Student: How does a binder grip a surface where greasy side chains lie among charged ones? Burying the former risks stranding the latter without water or a partner.

Tutor: That is the problem posed by this Fe-S metabolism associated domain-containing protein from Verrucomicrobiota. All structures and binding effects here are model predictions, not experimental findings.

Student: The target sequence is: MKADEKTLGCLVAFVFMTIQEKRDQLVEELMPFEDHFERFAYVIDRAKSVPPLADEYKIDTFLIKGCISQLWVFPQFKDGKCHYQADSDAAITKGTASLLCELYSDETPESVIALDPDFLADVGITQHLSPNRRNGLTSVRQKIKAYAELCLRNK

The starting binder is: RRRRRRRRRRRQRLVGFIGRQFRNFRRRGPGNSEDRRRALGVMLEDARDLYDIAAASRASSSSDGDAEINRLSERQLRALAALIEALRRELRRV

The two are predicted to dock like this:
Amino acid sequence: MKADEKTLGCLVAFVFMTIQEKRDQLVEELMPFEDHFERFAYVIDRAKSVPPLADEYKIDTFLIKGCISQLWVFPQFKDGKCHYQADSDAAITKGTASLLCELYSDETPESVIALDPDFLADVGITQHLSPNRRNGLTSVRQKIKAYAELCLRNK
Amino acid sequence: RRRRRRRRRRRQRLVGFIGRQFRNFRRRGPGNSEDRRRALGVMLEDARDLYDIAAASRASSSSDGDAEINRLSERQLRALAALIEALRRELRRV
């Protein structure tokens, strides 16, 4: 039985979305919230379905330094793709870091390195955060990109 | 009506979540001073960020058409201000 061309095309696009298309989809999900408070509430609510990072990975190696809150980013490389998990004891930080992890996960190192500009600023997330929290998220992005660069060098 | 009810629930859940964290801390918080300072600092930073966000939301909805958002924002600002004060008081005791 042959799948029709439209159905097959939809399946391919869904499975093989580019990192830019994933970014655009996340922007479309977040931009309809006219009220910044509701947008943050949605982001934090969305993160409740994110599994906690296993305790064995809550170690200094994966800890983001310089934050009041505890924030970990655990990177993995599998089947040619980068994968990232974040966890934090602060609700806002876990929510916002998890968006970054979702965007950059299941992506080739080349795609991770190439994606610029700052997604969180574009959806109006970072402008209402304290400097300490903004710096923590910058460190998350830097760690994500540094790991992708490491994966690329070791090819 | 449905949209307004969902908006109200989501906003209330977020403020309530931070308040619950503080109440749980008071009941069963860490014993040592360093962990206590960290936990209170995290909650205080979250509460202050939410206060700024709620204040920005009220300012952007100053038109006549958003009286409900203004009322919700004012309630949230009062609740967050009280929470911030309580957190600062507790932090001074550590």
């Amino acid at each position: 039985m042959k799948a029709d061309e439209k159905t097959l095309g939809c399946l391919v696009a869904f499975v093989f979305m580019t990192i830019q298309e994933k970014r655009d989809q996340l922007v479309e999900e977040l931009m309809p919230f006219e009220d910044h408070f509701e947008r943050f509430a949605y982001v934090i609510d969305r993160a409740k379905s994110v599994p906690p990072l296993a305790d064995e990975y809550k170690i200094d190696t994966f800890l983001i330094k310089g934050c009041i809150s505890q924030l970990w980013v655990f990177p993995q490389f599998k089947d040619g793709k980068c994968h990232y998990q974040a966890d934090s004891d602060a609700a806002i930080t876990k929510g916002t870091a998890s968006l970054l992890c979702e965007l950059y996960s299941d992506e080739t190192p080349e795609s991770v390195i190439a994606l610029d500009p700052d997604f969180l600023a574009d959806v109006g997330i970072t402008q209402h955060l304290s400097p300490n929290r903004r710096n923590g998220l910058t460190s998350v992005r830097q760690k994500i990109k540094a790991y992708a660069e490491l994966c690329l060098r070791n090819k | 009506r449905r949209r307004r009810r969902r908006r109200r629930r989501r906003r209330q859940r977020l403020v309530g979540f931070i308040g619950r964290q503080f109440r749980n801390f008071r009941r069963r918080g860490p014993g040592n001073s360093e962990d206590r300072r960290r936990a209170l600092g995290v909650m205080l930073e979250d509460a202050r960020d939410l206060y700024d966000i709620a204040a920005a939301s009220r300012a952007s909805s100053s038109s006549d058409g958003d009286a409900e958002i203004n009322r919700l924002s004012e309630r949230q600002l009062r609740a967050l201000a009280a929470l911030i004060e309580a957190l600062r008081r507790e932090l001074r005791r550590v």

What happens with L50K and A56W together, in the binder's second helix?

Tutor: Computed binding goes down sharply, and no reliable pose emerges. Binder Leu50 packs against target Phe37 and Ile92, while Ala56 only grazes target His128. Burying lysine's charge is probably costly, but the bulky tryptophan could also be responsible.

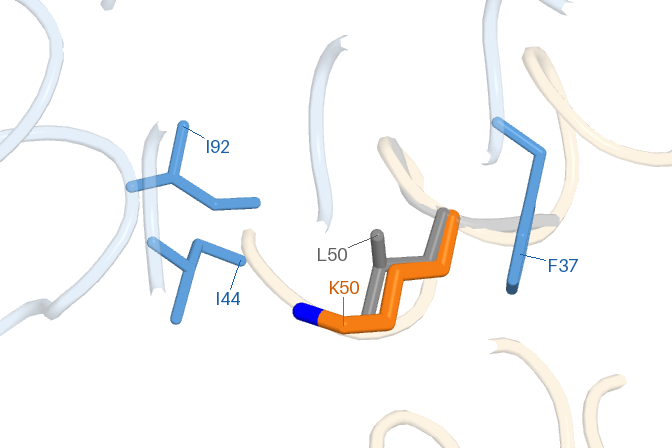
L50K beside target Phe37, Ile44 and Ile92, with the old side chain gray, the new one orange and target residues blue. In every panel, a dashed line is a polar contact in that particular model; only those that persist from model to model count as bonds in the text.

Student: What about D46G, in the same helix?

Tutor: A large predicted loss, again without a dependable pose. Binder Asp46 hydrogen-bonds to the backbone of target Ala91, rests against Ile92 and forms a salt bridge with Arg133. Glycine has no side chain for these jobs and may also loosen the helix.

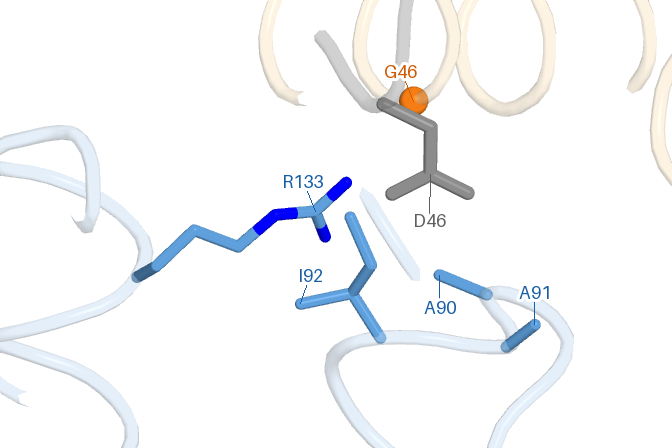
D46G with target Ala90, Ala91, Ile92 and Arg133.

Student: And D46Q?

Tutor: It ranks about the same, and the working design keeps aspartate. Glutamine gives up the salt bridge but preserves the hydrogen bond to target Ala91 and packs against Ala90. Binder Asp49 also gains packing against target Arg133. The charge at position 46 therefore seems dispensable.

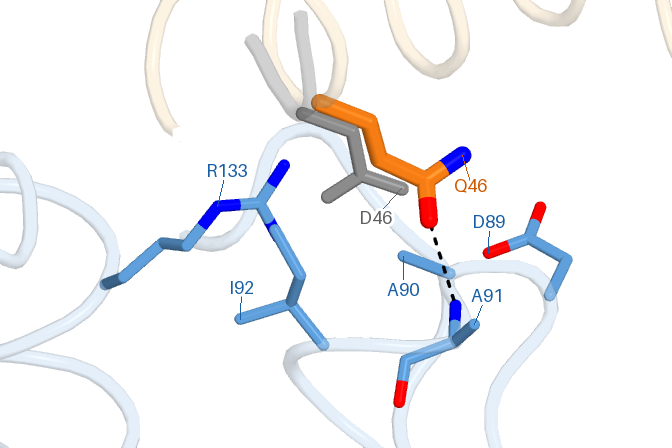
D46Q with target Asp89, Ala90, Ala91, Ile92 and Arg133.

Student: How does D46I fare?

Tutor: Predicted affinity decreases steeply, and the binder cannot be placed with confidence. Isoleucine's branched hydrocarbon cannot make the hydrogen bond that aspartate and glutamine share. Together, these variants suggest that the position needs a polar partner for the target backbone.

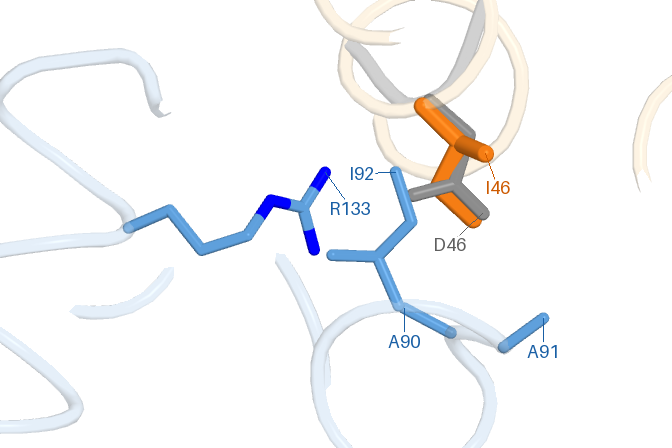
D46I laid onto the earlier design's pose, with target Ala90, Ala91, Ile92 and Arg133.

Student: Suppose V42K and I53D come together, both in the second helix?

Tutor: That variant ranks far worse and has no trustworthy pose. Binder Val42 sits against target Ile68, Ser69, Asp89 and Ala90, and binder Ile53 against target His36, Phe37 and Phe40. Both replacements put charge where a nonpolar side chain packs, so either could be at fault.

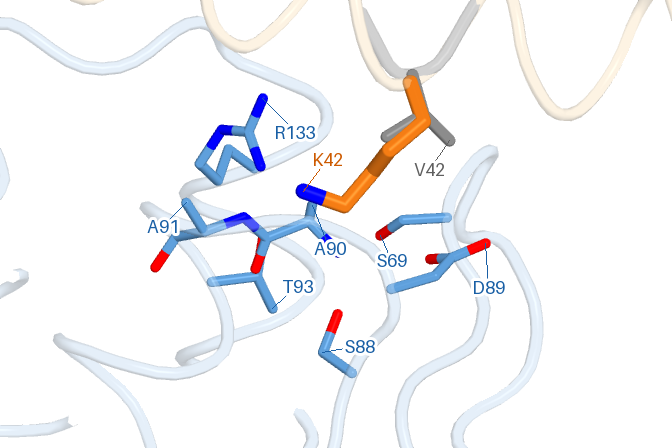
V42K laid onto the earlier design's pose, with target residues including Ser69, Asp89, Ala90 and Arg133.

Student: What does R38L do, earlier in that helix?

Tutor: Computed binding goes down. Binder Arg38 packs against target Gln70, whereas leucine only brushes target Ile68. Binder Glu45 also loses its hydrogen bond to target Asn132. Arginine's reach and polarity may suit this edge better.

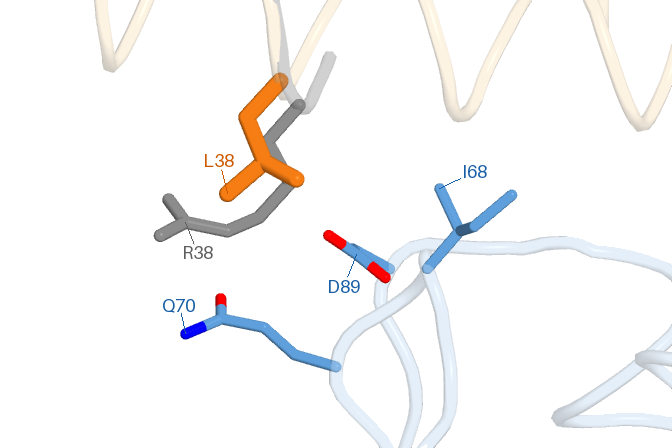
R38L with target Ile68, Gln70 and Asp89.

Student: And L50P?

Tutor: It brings a large predicted loss, with no convincing pose. Proline lacks leucine's reach toward target Phe37 and Ile92, and it has no backbone NH for helical hydrogen bonding. Both packing and helix shape probably suffer.

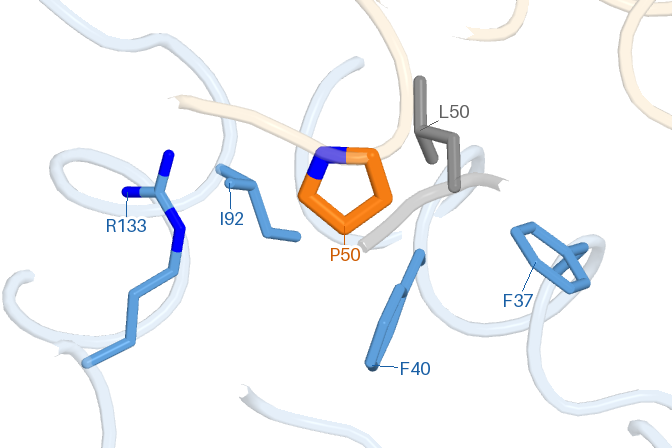
L50P with target Phe37, Phe40, Ile92 and Arg133.

Student: What about I18L, in the first helix?

Tutor: Predicted affinity increases greatly, and this becomes the working design. Neither side chain touches the target steadily, so direct contact does not explain it. Elsewhere, binder Phe17 gains packing against target Ile44 and Lys48, and binder Arg7 pairs with target Glu34, while binder Glu45 and Ser57 each lose a hydrogen bond. Leucine may change how the binder's helices settle together.

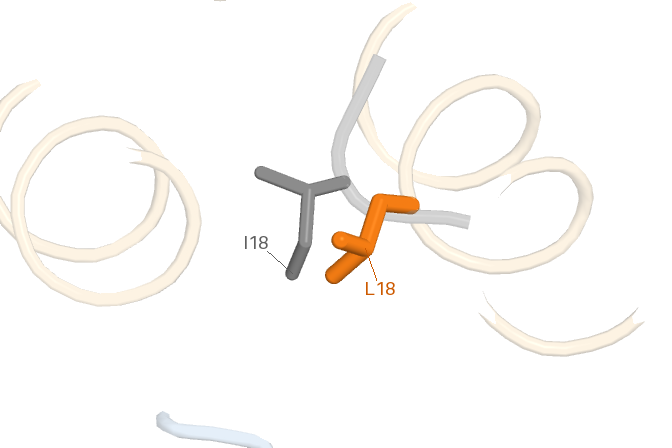
I18L, with no target residue close enough to be drawn.

Student: How does R11M, also in the first helix, compare?

Tutor: It ranks far worse. Methionine retains binder Arg11's packing against target Phe37 but cannot form its salt bridge with target Asp35. Binder Arg7 takes over that partner, yet Phe17 loses contact with target Ile44. Position 11 appears to need charge as well as a long nonpolar stem.

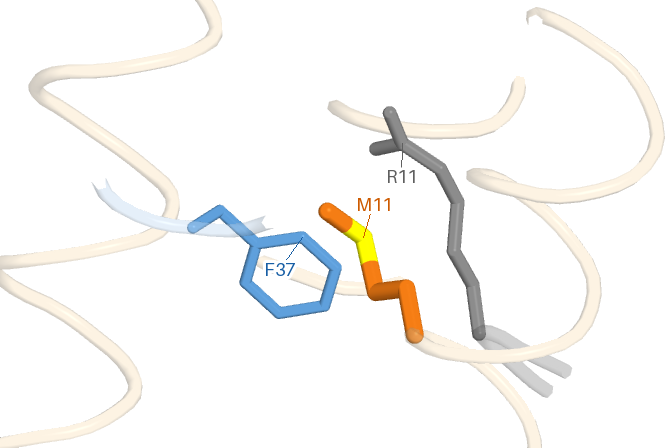
R11M with target Phe37, the old binder laid onto the new pose.

Student: And L50I?

Tutor: Predicted affinity decreases. In the working design, binder Leu50 reaches target Phe37, Ile44 and Ile92, whereas isoleucine misses Ile44. Despite some new contacts nearby, binder Phe17 also loses Ile44, and binder Leu80 loses Phe37. The two side chains are isomers, so the position of the branch seems to matter.

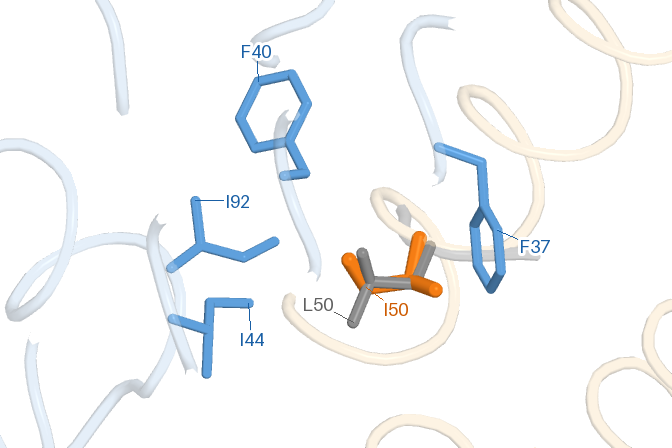
L50I with target Phe37, Phe40, Ile44 and Ile92.

Student: What comes of R10E in the first helix with V42A in the second?

Tutor: A large predicted loss. Binder Arg10 pairs with target Glu38 and packs against Ala41 and Tyr42. Glutamate hardly touches that surface and may be repelled by its acids. At binder position 42, alanine keeps target Ser69 and gains a backbone hydrogen bond to Arg133, but loses valine's packing against Asp89 and Ala90. The two effects cannot be separated.

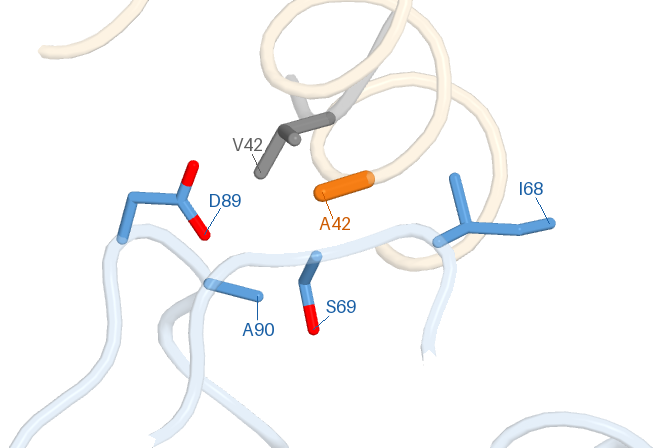
V42A with target Ile68, Ser69, Asp89 and Ala90.

Student: And R10Y?

Tutor: Computed binding goes up, and the replacement is carried forward. Tyrosine keeps the packing against target Ala41 and Tyr42, adds Phe33 and Asp45, and makes a backbone hydrogen bond with Glu38. Arg10's salt bridge is gone, but binder Arg11 now pairs with target Glu38. The broad ring plausibly covers this patch better while its neighbor handles the charge.

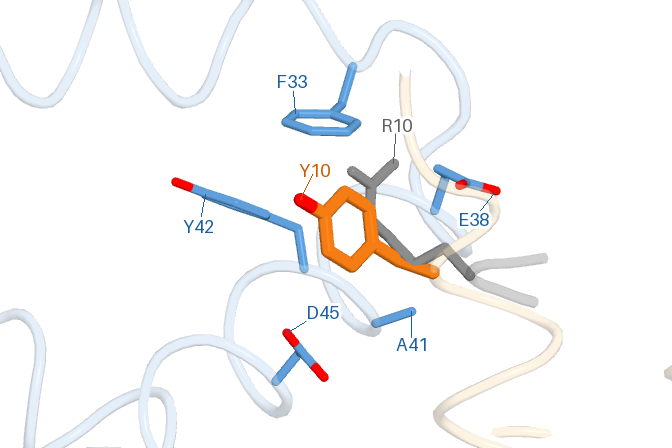
R10Y with target Phe33, Glu38, Ala41, Tyr42 and Asp45.

Student: What about D49F with I53Y, in the second helix?

Tutor: Predicted affinity decreases sharply. Binder Phe49 packs against target Phe40, Ile92, His128, Leu129 and Arg133, but sacrifices aspartate's salt bridge with Arg133. Binder Tyr53 touches the same residues as isoleucine. Meanwhile, binder Leu14 loses target Phe37, and binder Phe17 loses target Ile44. The lost charge pair or crowding by either ring could explain the result.

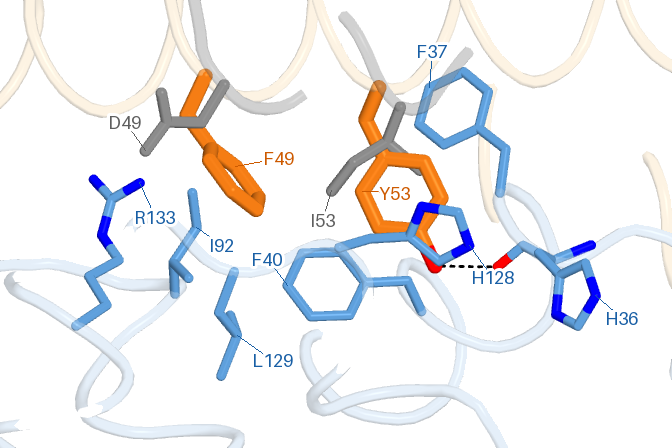
I53Y and D49F with target His36, Phe37, Phe40, Ile92, His128, Leu129 and Arg133.

Student: How do R6Q in the first helix and G41L in the second fare together?

Tutor: A predicted gain, so both join the working design. Binder position 6 has no steady target contact before or after. Binder Leu41 packs against target Ile68, which glycine did not, and binder Arg7 gains a hydrogen bond to the backbone of target Pro32. Added packing and a steadier helix are plausible reasons, but neither replacement is tested alone.

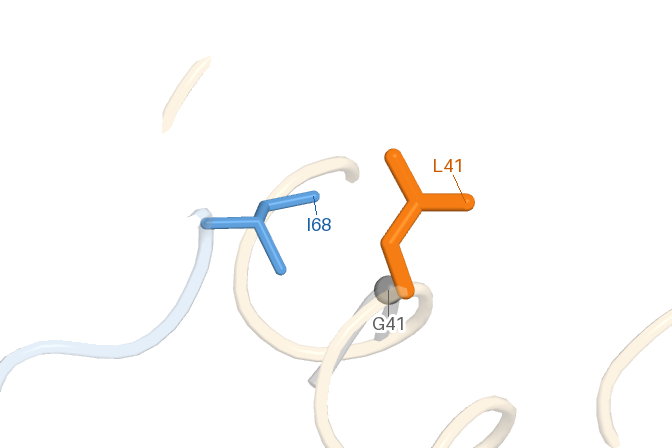
G41L with target Ile68.

Student: And A56R, in the second helix?

Tutor: Computed binding is essentially unchanged, so alanine stays. It has no steady target contact in the working design, and arginine merely skims target His128, suggesting a peripheral position.

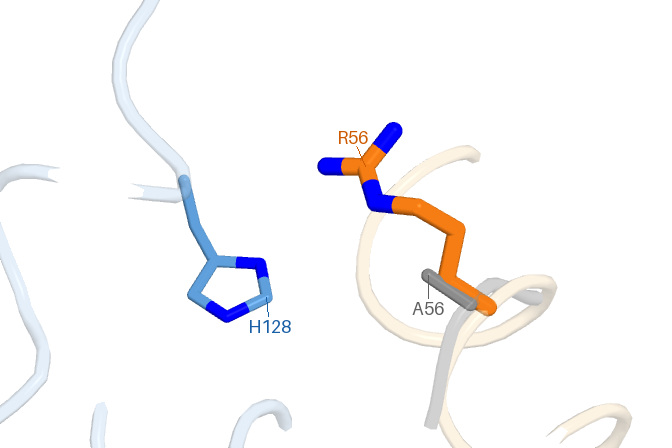
A56R with target His128.

Student: Which design is best overall?

Tutor: The one carrying R6Q, R10Y, I18L and G41L. It ranks far better than the start, with a confidently predicted interface.

Its sequence is: RRRRRQRRRYRQRLVGFLGRQFRNFRRRGPGNSEDRRRALLVMLEDARDLYDIAAASRASSSSDGDAEINRLSERQLRALAALIEALRRELRRV

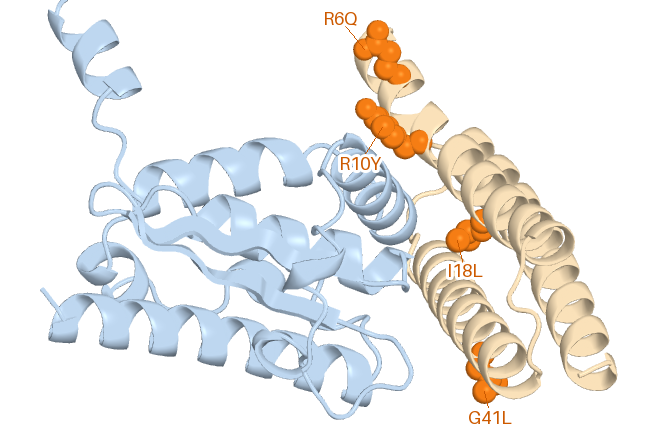
The whole final complex, with the target pale blue, the binder pale orange and side chains that differ from the start as orange spheres.

Student: So what does this target want from a binder?

Tutor: The predictions favor a nonpolar center, with binder Leu14, Phe17, Leu50 and Ile53 covering the patch around target Phe37, Phe40, Ile44 and Ile92. Leucine is preferred to isoleucine at binder position 50, and also at 18, away from direct contact. Binder Tyr10 spreads over target Phe33 and Tyr42, while binder Leu41 and Val42 meet target Ile68.

Around that center, they favor matched polar groups: binder Arg11 for target Asp35 and Glu38, aspartate or glutamine at 46 for the target's Ala91 backbone, and arginine over leucine at 38. Binder Glu45 and Asp49 pair with target Arg133.

They disfavor proline at 50, glycine or isoleucine at 46, and removing the charge at 11. With less certainty, since those replacements come in pairs, they also argue against charges at 42, 50 or 53, an acid at 10, and aromatic rings at both 49 and 53.